User: The target is bacterial small ribosomal subunit protein bS16: MALKIRLQRHGATHRPFYRMVVTEASARRDGRFVEVLGTYEPQASKPENELSVKLDRVDYWKSVGAKPTDTAASLIRKARREAPAETEA

The starting nanobody, numbered sequentially like the target, is: QVQLVESGGGVVQPGRSLRLSCAASGFTSDDYLMGWYRQAPGKQRELVASINSRSGSTNYADSVKGRFTISRDNSKNTMYLQMNSLKPEDTAVYYCARLELYYSPGYRPKIYWGQGTQVTVSS

In silico complex, binder last:
Amino acid sequence: MALKIRLQRHGATHRPFYRMVVTEASARRDGRFVEVLGTYEPQASKPENELSVKLDRVDYWKSVGAKPTDTAASLIRKARREAPAETEA
Amino acid sequence: QVQLVESGGGVVQPGRSLRLSCAASGFTSDDYLMGWYRQAPGKQRELVASINSRSGSTNYADSVKGRFTISRDNSKNTMYLQMNSLKPEDTAVYYCARLELYYSPGYRPKIYWGQGTQVTVSS
């Protein structure tokens, strides 16, 4: 299946909040998603609340061909550095 | 529940063609992705081609573009993979796969898999 892992913008205009989601490649903004894999809140009050990624679900979807966007891939790498290494590449 | 049954695999010489079929039964949604994956011995399963049920949008692995064509016959609940100009590197077990695009409470998204059909390309 042509799946992507991308960021979906939410939140208020001056408090951006992103969900990391699996979507179909042809789905556009505001479109349906398959699963929520995490959240990214760049203006989080606490650093531990800035980024949360379900790395086991990321690994699952990648194993079936989901392709992260460049931005999503960067955040996934950051999450792996900050979390216990439960999964291998 | 959903059942996927592949057919059409076989042994063929390089340069020849095969057509794989995937008969689906037991599904109730018309909003899904279907596709073909393949797995060669000792390798990871890879996506070959996919099609969206509603838009008809298709996607192909670079290694098969221009040689393989995915299509659907809605009246028979069957997906096809036409494989032309086959190469030895196409040798693999080919799996039909389906992902329903509707999410509801208590339903975990997952990919449903067929049993697989062997394709062997050798001279």

Advisor: All structures and binding outcomes here are computed predictions, not measurements.

User: What does R108K do in the binder's CDR3?

Advisor: Predicted affinity holds about level, so the starting design remains the template. Lysine, like arginine, lies against the target's Arg57, leaving two positive charges close together.

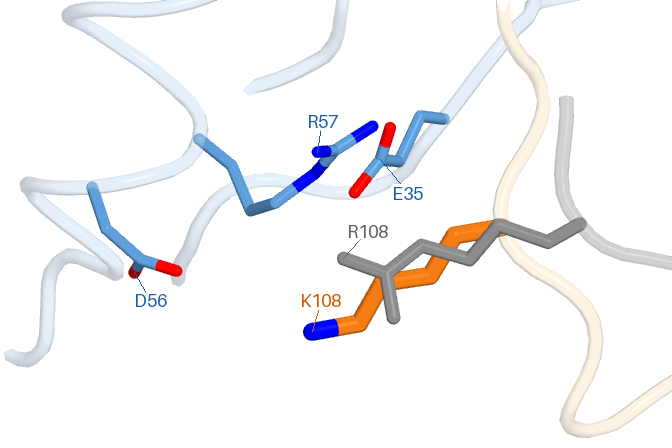
R108K near target Glu35, Asp56 and Arg57, with the old side chain gray, the new one orange and target residues blue. Here and below, any dashes link polar atoms that lie close in one sampled model; only those that persist from model to model count as bonds in the text.

User: And K110E, in the same loop?

Advisor: This candidate is superior by the score and becomes the template. Lys110 only grazes Tyr60 on the target's helix, whereas glutamate settles against it. A negative charge may also suit a helix that carries Arg57.

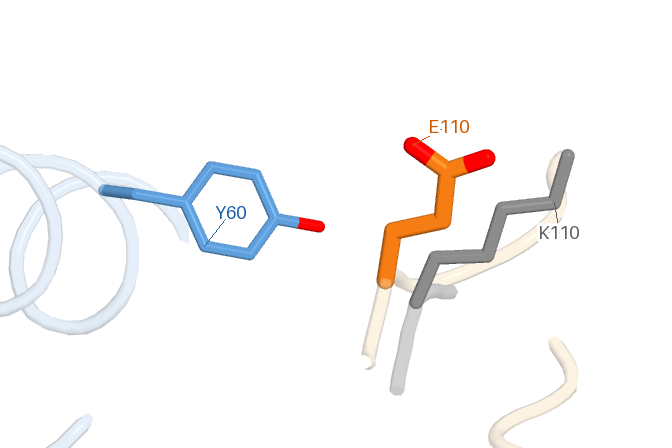
K110E beside target Tyr60.

User: How does D31W+E110F fare?

Advisor: Predicted affinity falls sharply, and no reliable binding arrangement emerges. The aromatics replace CDR1's Asp31, which forms a salt bridge with target Arg32, and the glutamate against target Tyr60. Either loss could matter.

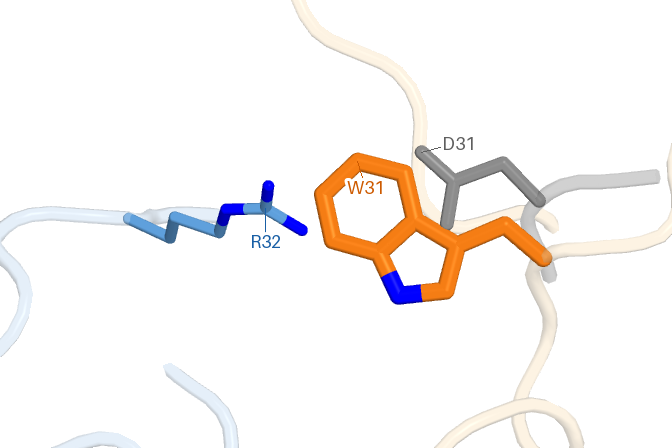
D31W with target Arg32.

User: What about D31E+A97Y?

Advisor: It is far inferior by the score, with no dependable pose. Glutamate keeps the charge facing target Arg32 but reaches further. At the base of CDR3, Ala97 just brushes target Met1, and tyrosine may be too bulky there.

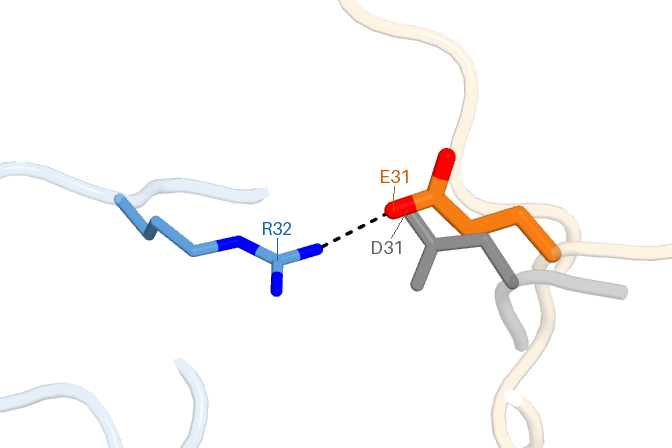
D31E with target Arg32.

User: What happens with S104Y+P109A in CDR3?

Advisor: Predicted affinity rises, and both mutations join the template. Tyr104 brushes target Phe33, where serine has no steady contact. Ala109 gives up proline's packing against target Val34 and Glu35, keeps the contacts with Trp61 and Arg57, and adds a backbone hydrogen bond to Glu35, plausibly through the NH that proline lacks. Binder Leu101 now covers target Val34. Neither mutation can be credited alone.

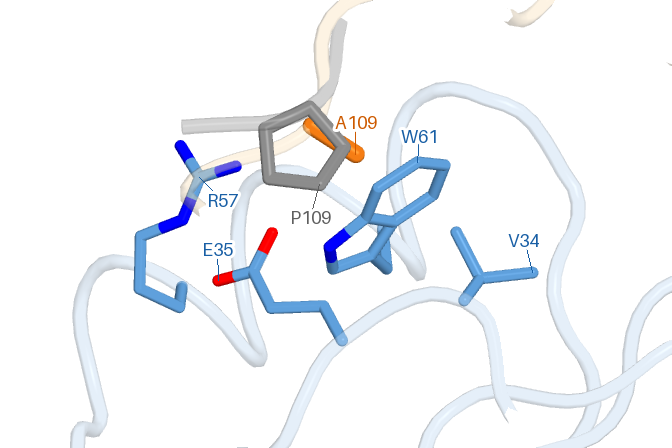
P109A among target Val34, Glu35, Arg57 and Trp61.

User: And L99F+L101M, also in CDR3?

Advisor: The pair is far inferior by the score. Phe99 keeps leucine's contacts with target Val34 and Trp61 and adds Leu3, but Met101 only skims Val34. Framework Tyr37 loses its hold on target Met1 and moves to Val64, suggesting that the new shapes disturb the fit around the target's N-terminus.

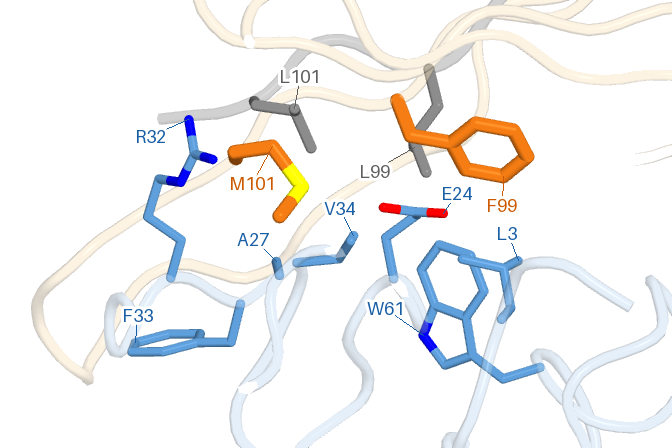
L99F+L101M with target Leu3, Glu24, Ala27, Arg32, Phe33, Val34 and Trp61.

User: What does G35A+S50F do, across CDR1 and CDR2?

Advisor: Predicted affinity falls a long way. Both original residues are small and lightly touch target Met1. Phe50 rests on target Ala2, but binder Leu33 and Tyr37 both lose Met1, so the added volume may crowd that methionine out.

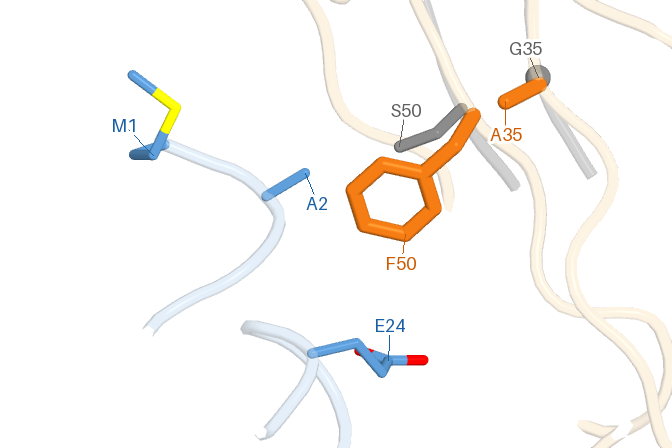
G35A+S50F near target Met1, Ala2 and Glu24.

User: How about N52F+R108Y?

Advisor: By the score it is far inferior, and its placement is uncertain. Phenylalanine cannot make the hydrogen bond from CDR2's Asn52 to target Glu24, and tyrosine cannot replace the salt bridge that Arg108 forms with target Asp56 in this template.

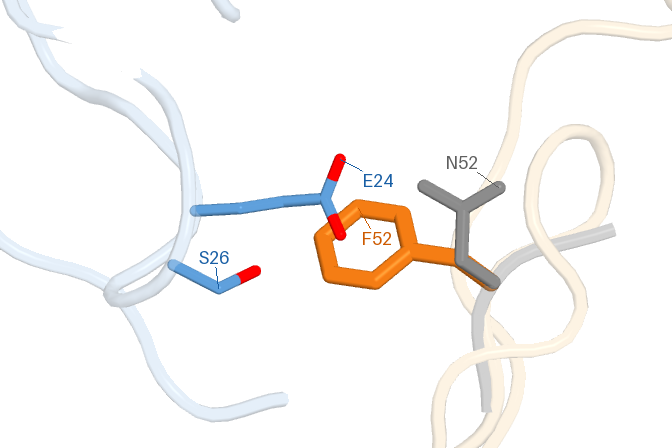
N52F laid onto the template's pose, with target Glu24 and Ser26.

User: What comes of I111V, late in CDR3?

Advisor: Predicted affinity is essentially unchanged, and the template keeps isoleucine. Valine preserves the backbone hydrogen bond to target Tyr60 and the packing against Trp61, trading Val64 for Met1. Either branched hydrophobic side chain seems to serve.

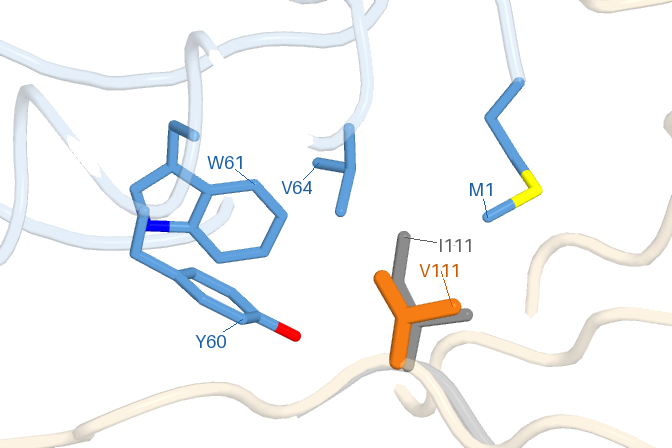
I111V among target Met1, Tyr60, Trp61 and Val64.

User: And P105G+A109P?

Advisor: This candidate is inferior by the score. Glycine loses Pro105's contact with target Phe33 and may loosen CDR3. Restoring Pro109 recovers its packing against target Val34, but the hydrogen bond to Glu35 disappears and binder Leu101 leaves Val34.

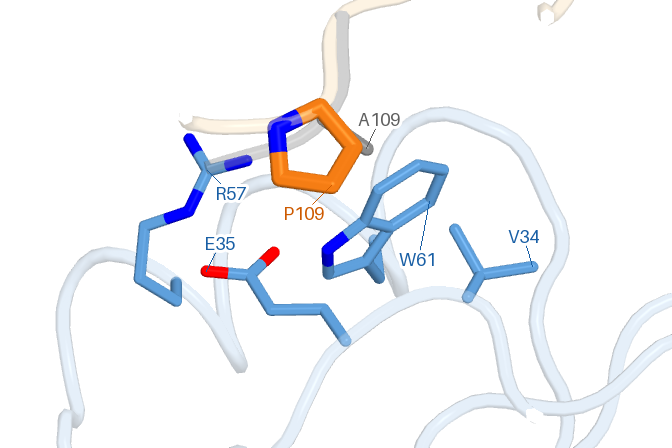
A109P with target Val34, Glu35, Arg57 and Trp61.

User: What does L99F+I111T give?

Advisor: A large fall in predicted affinity. Polar Thr111 hydrogen-bonds to target Tyr60 but abandons Trp61 and Val64, while Phe99 exchanges target Val34 for Leu3. The binder shifts, and its Leu33 and Tyr37 release target Met1. Tyr37 also lets go in the earlier Phe99 candidate, though neither isolates that mutation.

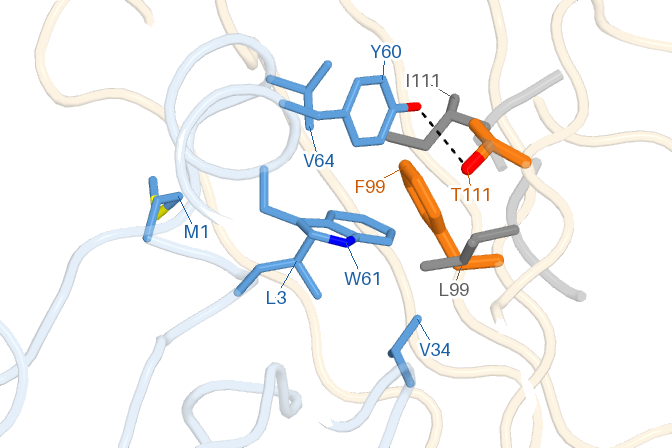
L99F+I111T with target Met1, Leu3, Val34, Tyr60, Trp61 and Val64.

User: How does Y103Q+R108K fare?

Advisor: It is superior by the score and becomes the template. In CDR3, Tyr103 lies against target Arg32 and Phe33; glutamine keeps the first contact and hydrogen-bonds to the backbone of Phe33. Binder Arg54 also reaches target Arg32. Lys108 stays on target Arg57 without the salt bridge to Asp56. R108K alone is neutral in the starting design, which hints at the glutamine, but the background differs.

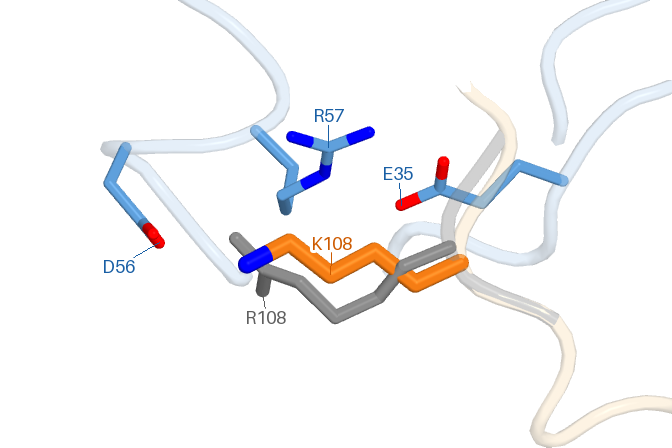
R108K beside target Glu35, Asp56 and Arg57.

User: What about L33R+G35K in CDR1?

Advisor: Predicted affinity falls steeply, with no trustworthy pose. Leu33 lies against target Met1 and Glu24, and Gly35 grazes Met1. Two long, charged side chains probably make poor neighbours for that hydrophobic methionine.

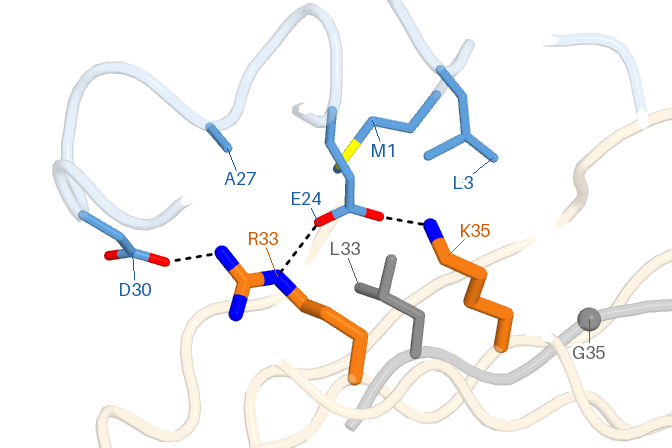
L33R+G35K with target Met1, Leu3, Glu24, Ala27 and Asp30.

User: And K108Y by itself?

Advisor: It is far inferior by the score and cannot be placed reliably. Although Lys108 sits against the like-charged target Arg57, this position appears to prefer a flexible, positive side chain to an aromatic one, perhaps because target Glu35 and Asp56 are nearby.

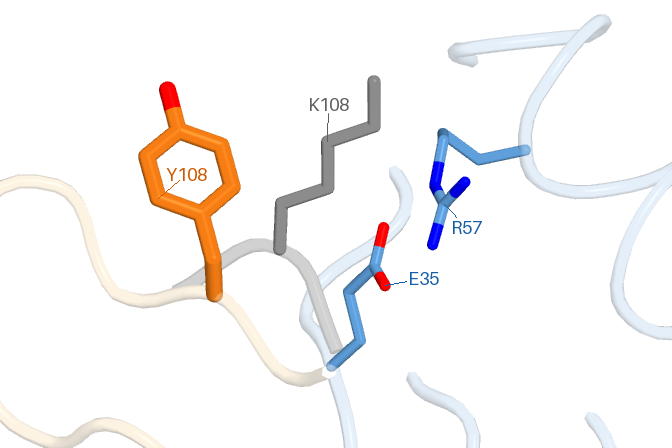
K108Y laid onto the template's pose, with target Glu35 and Arg57.

User: What does S57P do in CDR2?

Advisor: Predicted affinity falls greatly. Ser57 only grazes target Ser26, so losing that contact explains little. Proline may distort the loop and shift the fit, since binder Arg54, Leu101 and Gln103 all lose interactions too.

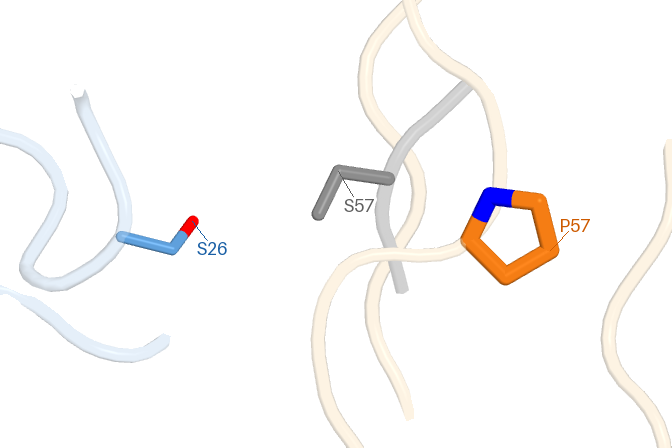
S57P near target Ser26.

User: How about N52H+Y102F?

Advisor: The pair is inferior by the score. His52 loses asparagine's hydrogen bond to target Glu24, and the bond to the target's Met1 backbone passes from binder Tyr37 to Ser50. CDR3 position 102 barely reaches target Phe33 and Val34 with either ring.

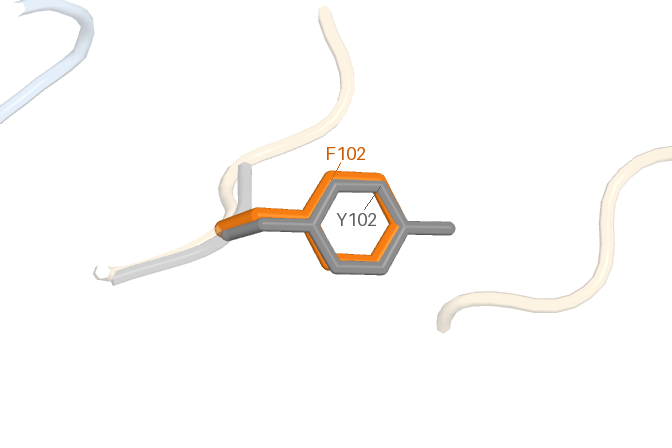
Y102F, with no target residue close enough to draw.

User: And N52F+K108Y?

Advisor: Predicted affinity falls heavily. Phe52 leaves target Glu24 for Ala27 and Arg32, Tyr108 rests on target Arg57, and binder Gln103 loses its contacts. K108Y is very damaging alone, so the share due to Phe52 is unclear.

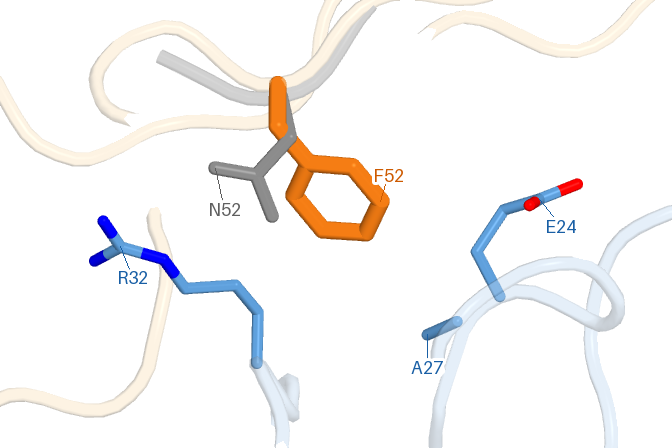
N52F with target Glu24, Ala27 and Arg32, the old binder laid onto the new pose.

User: What happens with L99K+K108Y?

Advisor: This candidate is far inferior by the score, without a credible pose. Besides carrying the unfavourable Tyr108, it puts a charge where Leu99 meets the target's hydrophobic Val34 and Trp61, which may add a further cost.

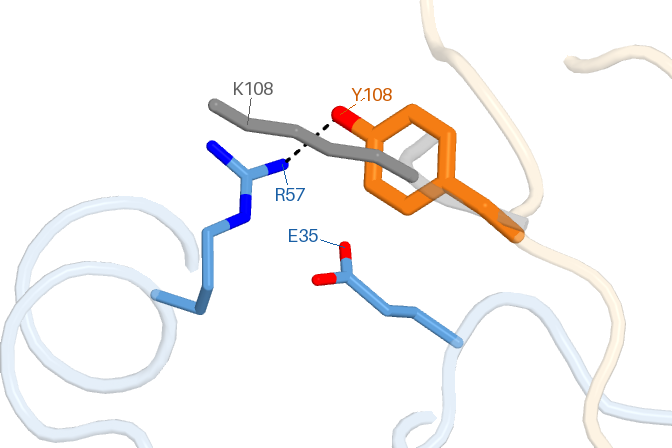
K108Y with target Glu35 and Arg57.

User: What about Y107K+I111R?

Advisor: Predicted affinity falls sharply, and the pose is unresolved. CDR3's Tyr107 only skims target Val34 and Glu35, whereas Ile111 nestles against target Trp61 and Val64, a nonpolar patch probably ill suited to arginine.

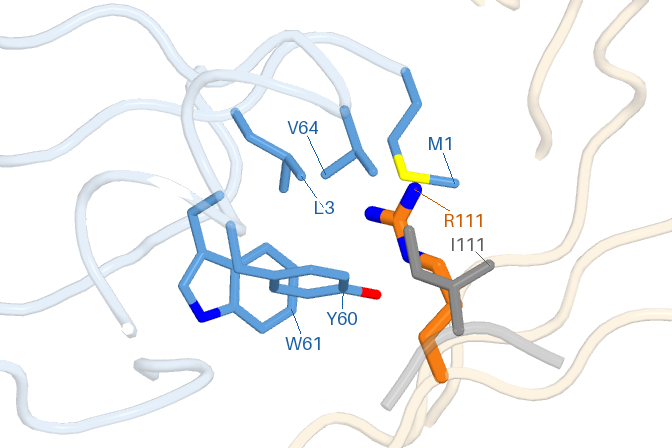
I111R among target Met1, Leu3, Tyr60, Trp61 and Val64.

User: Which design is best overall?

Advisor: The template carrying Y103Q+S104Y+R108K+P109A+K110E is far superior to the start by the score, with moderate confidence in its predicted interface: QVQLVESGGGVVQPGRSLRLSCAASGFTSDDYLMGWYRQAPGKQRELVASINSRSGSTNYADSVKGRFTISRDNSKNTMYLQMNSLKPEDTAVYYCARLELYQYPGYKAEIYWGQGTQVTVSS

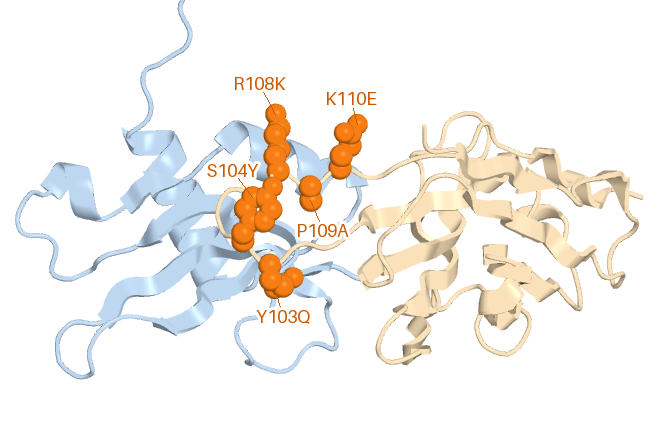
The final complex, with the target pale blue, the binder pale orange and side chains that differ from the start as orange spheres.

User: What does this target want from a binder?

Advisor: The predictions favor a mostly hydrophobic cradle for target Met1, formed by binder Leu33, Tyr37 and Leu47, with small residues at 35 and 50. They also favor keeping two polar pairs: binder Asp31 with target Arg32, and binder Asn52 with target Glu24.

In CDR3, they favor leucines at 99 and 101 and isoleucine or valine at 111, covering the patch around target Val34 and Trp61. The preferred loop also has Gln103 and the Ala109 backbone hydrogen-bonding to target Phe33 and Glu35, lysine or arginine at 108, and Glu110 against target Tyr60.

They disfavor tyrosine at binder position 108 and proline at 57. Less certainly, because the evidence comes from paired mutations, they argue against bulk or charge around target Met1, aromatic or charged residues at binder position 99, and polar ones at 111.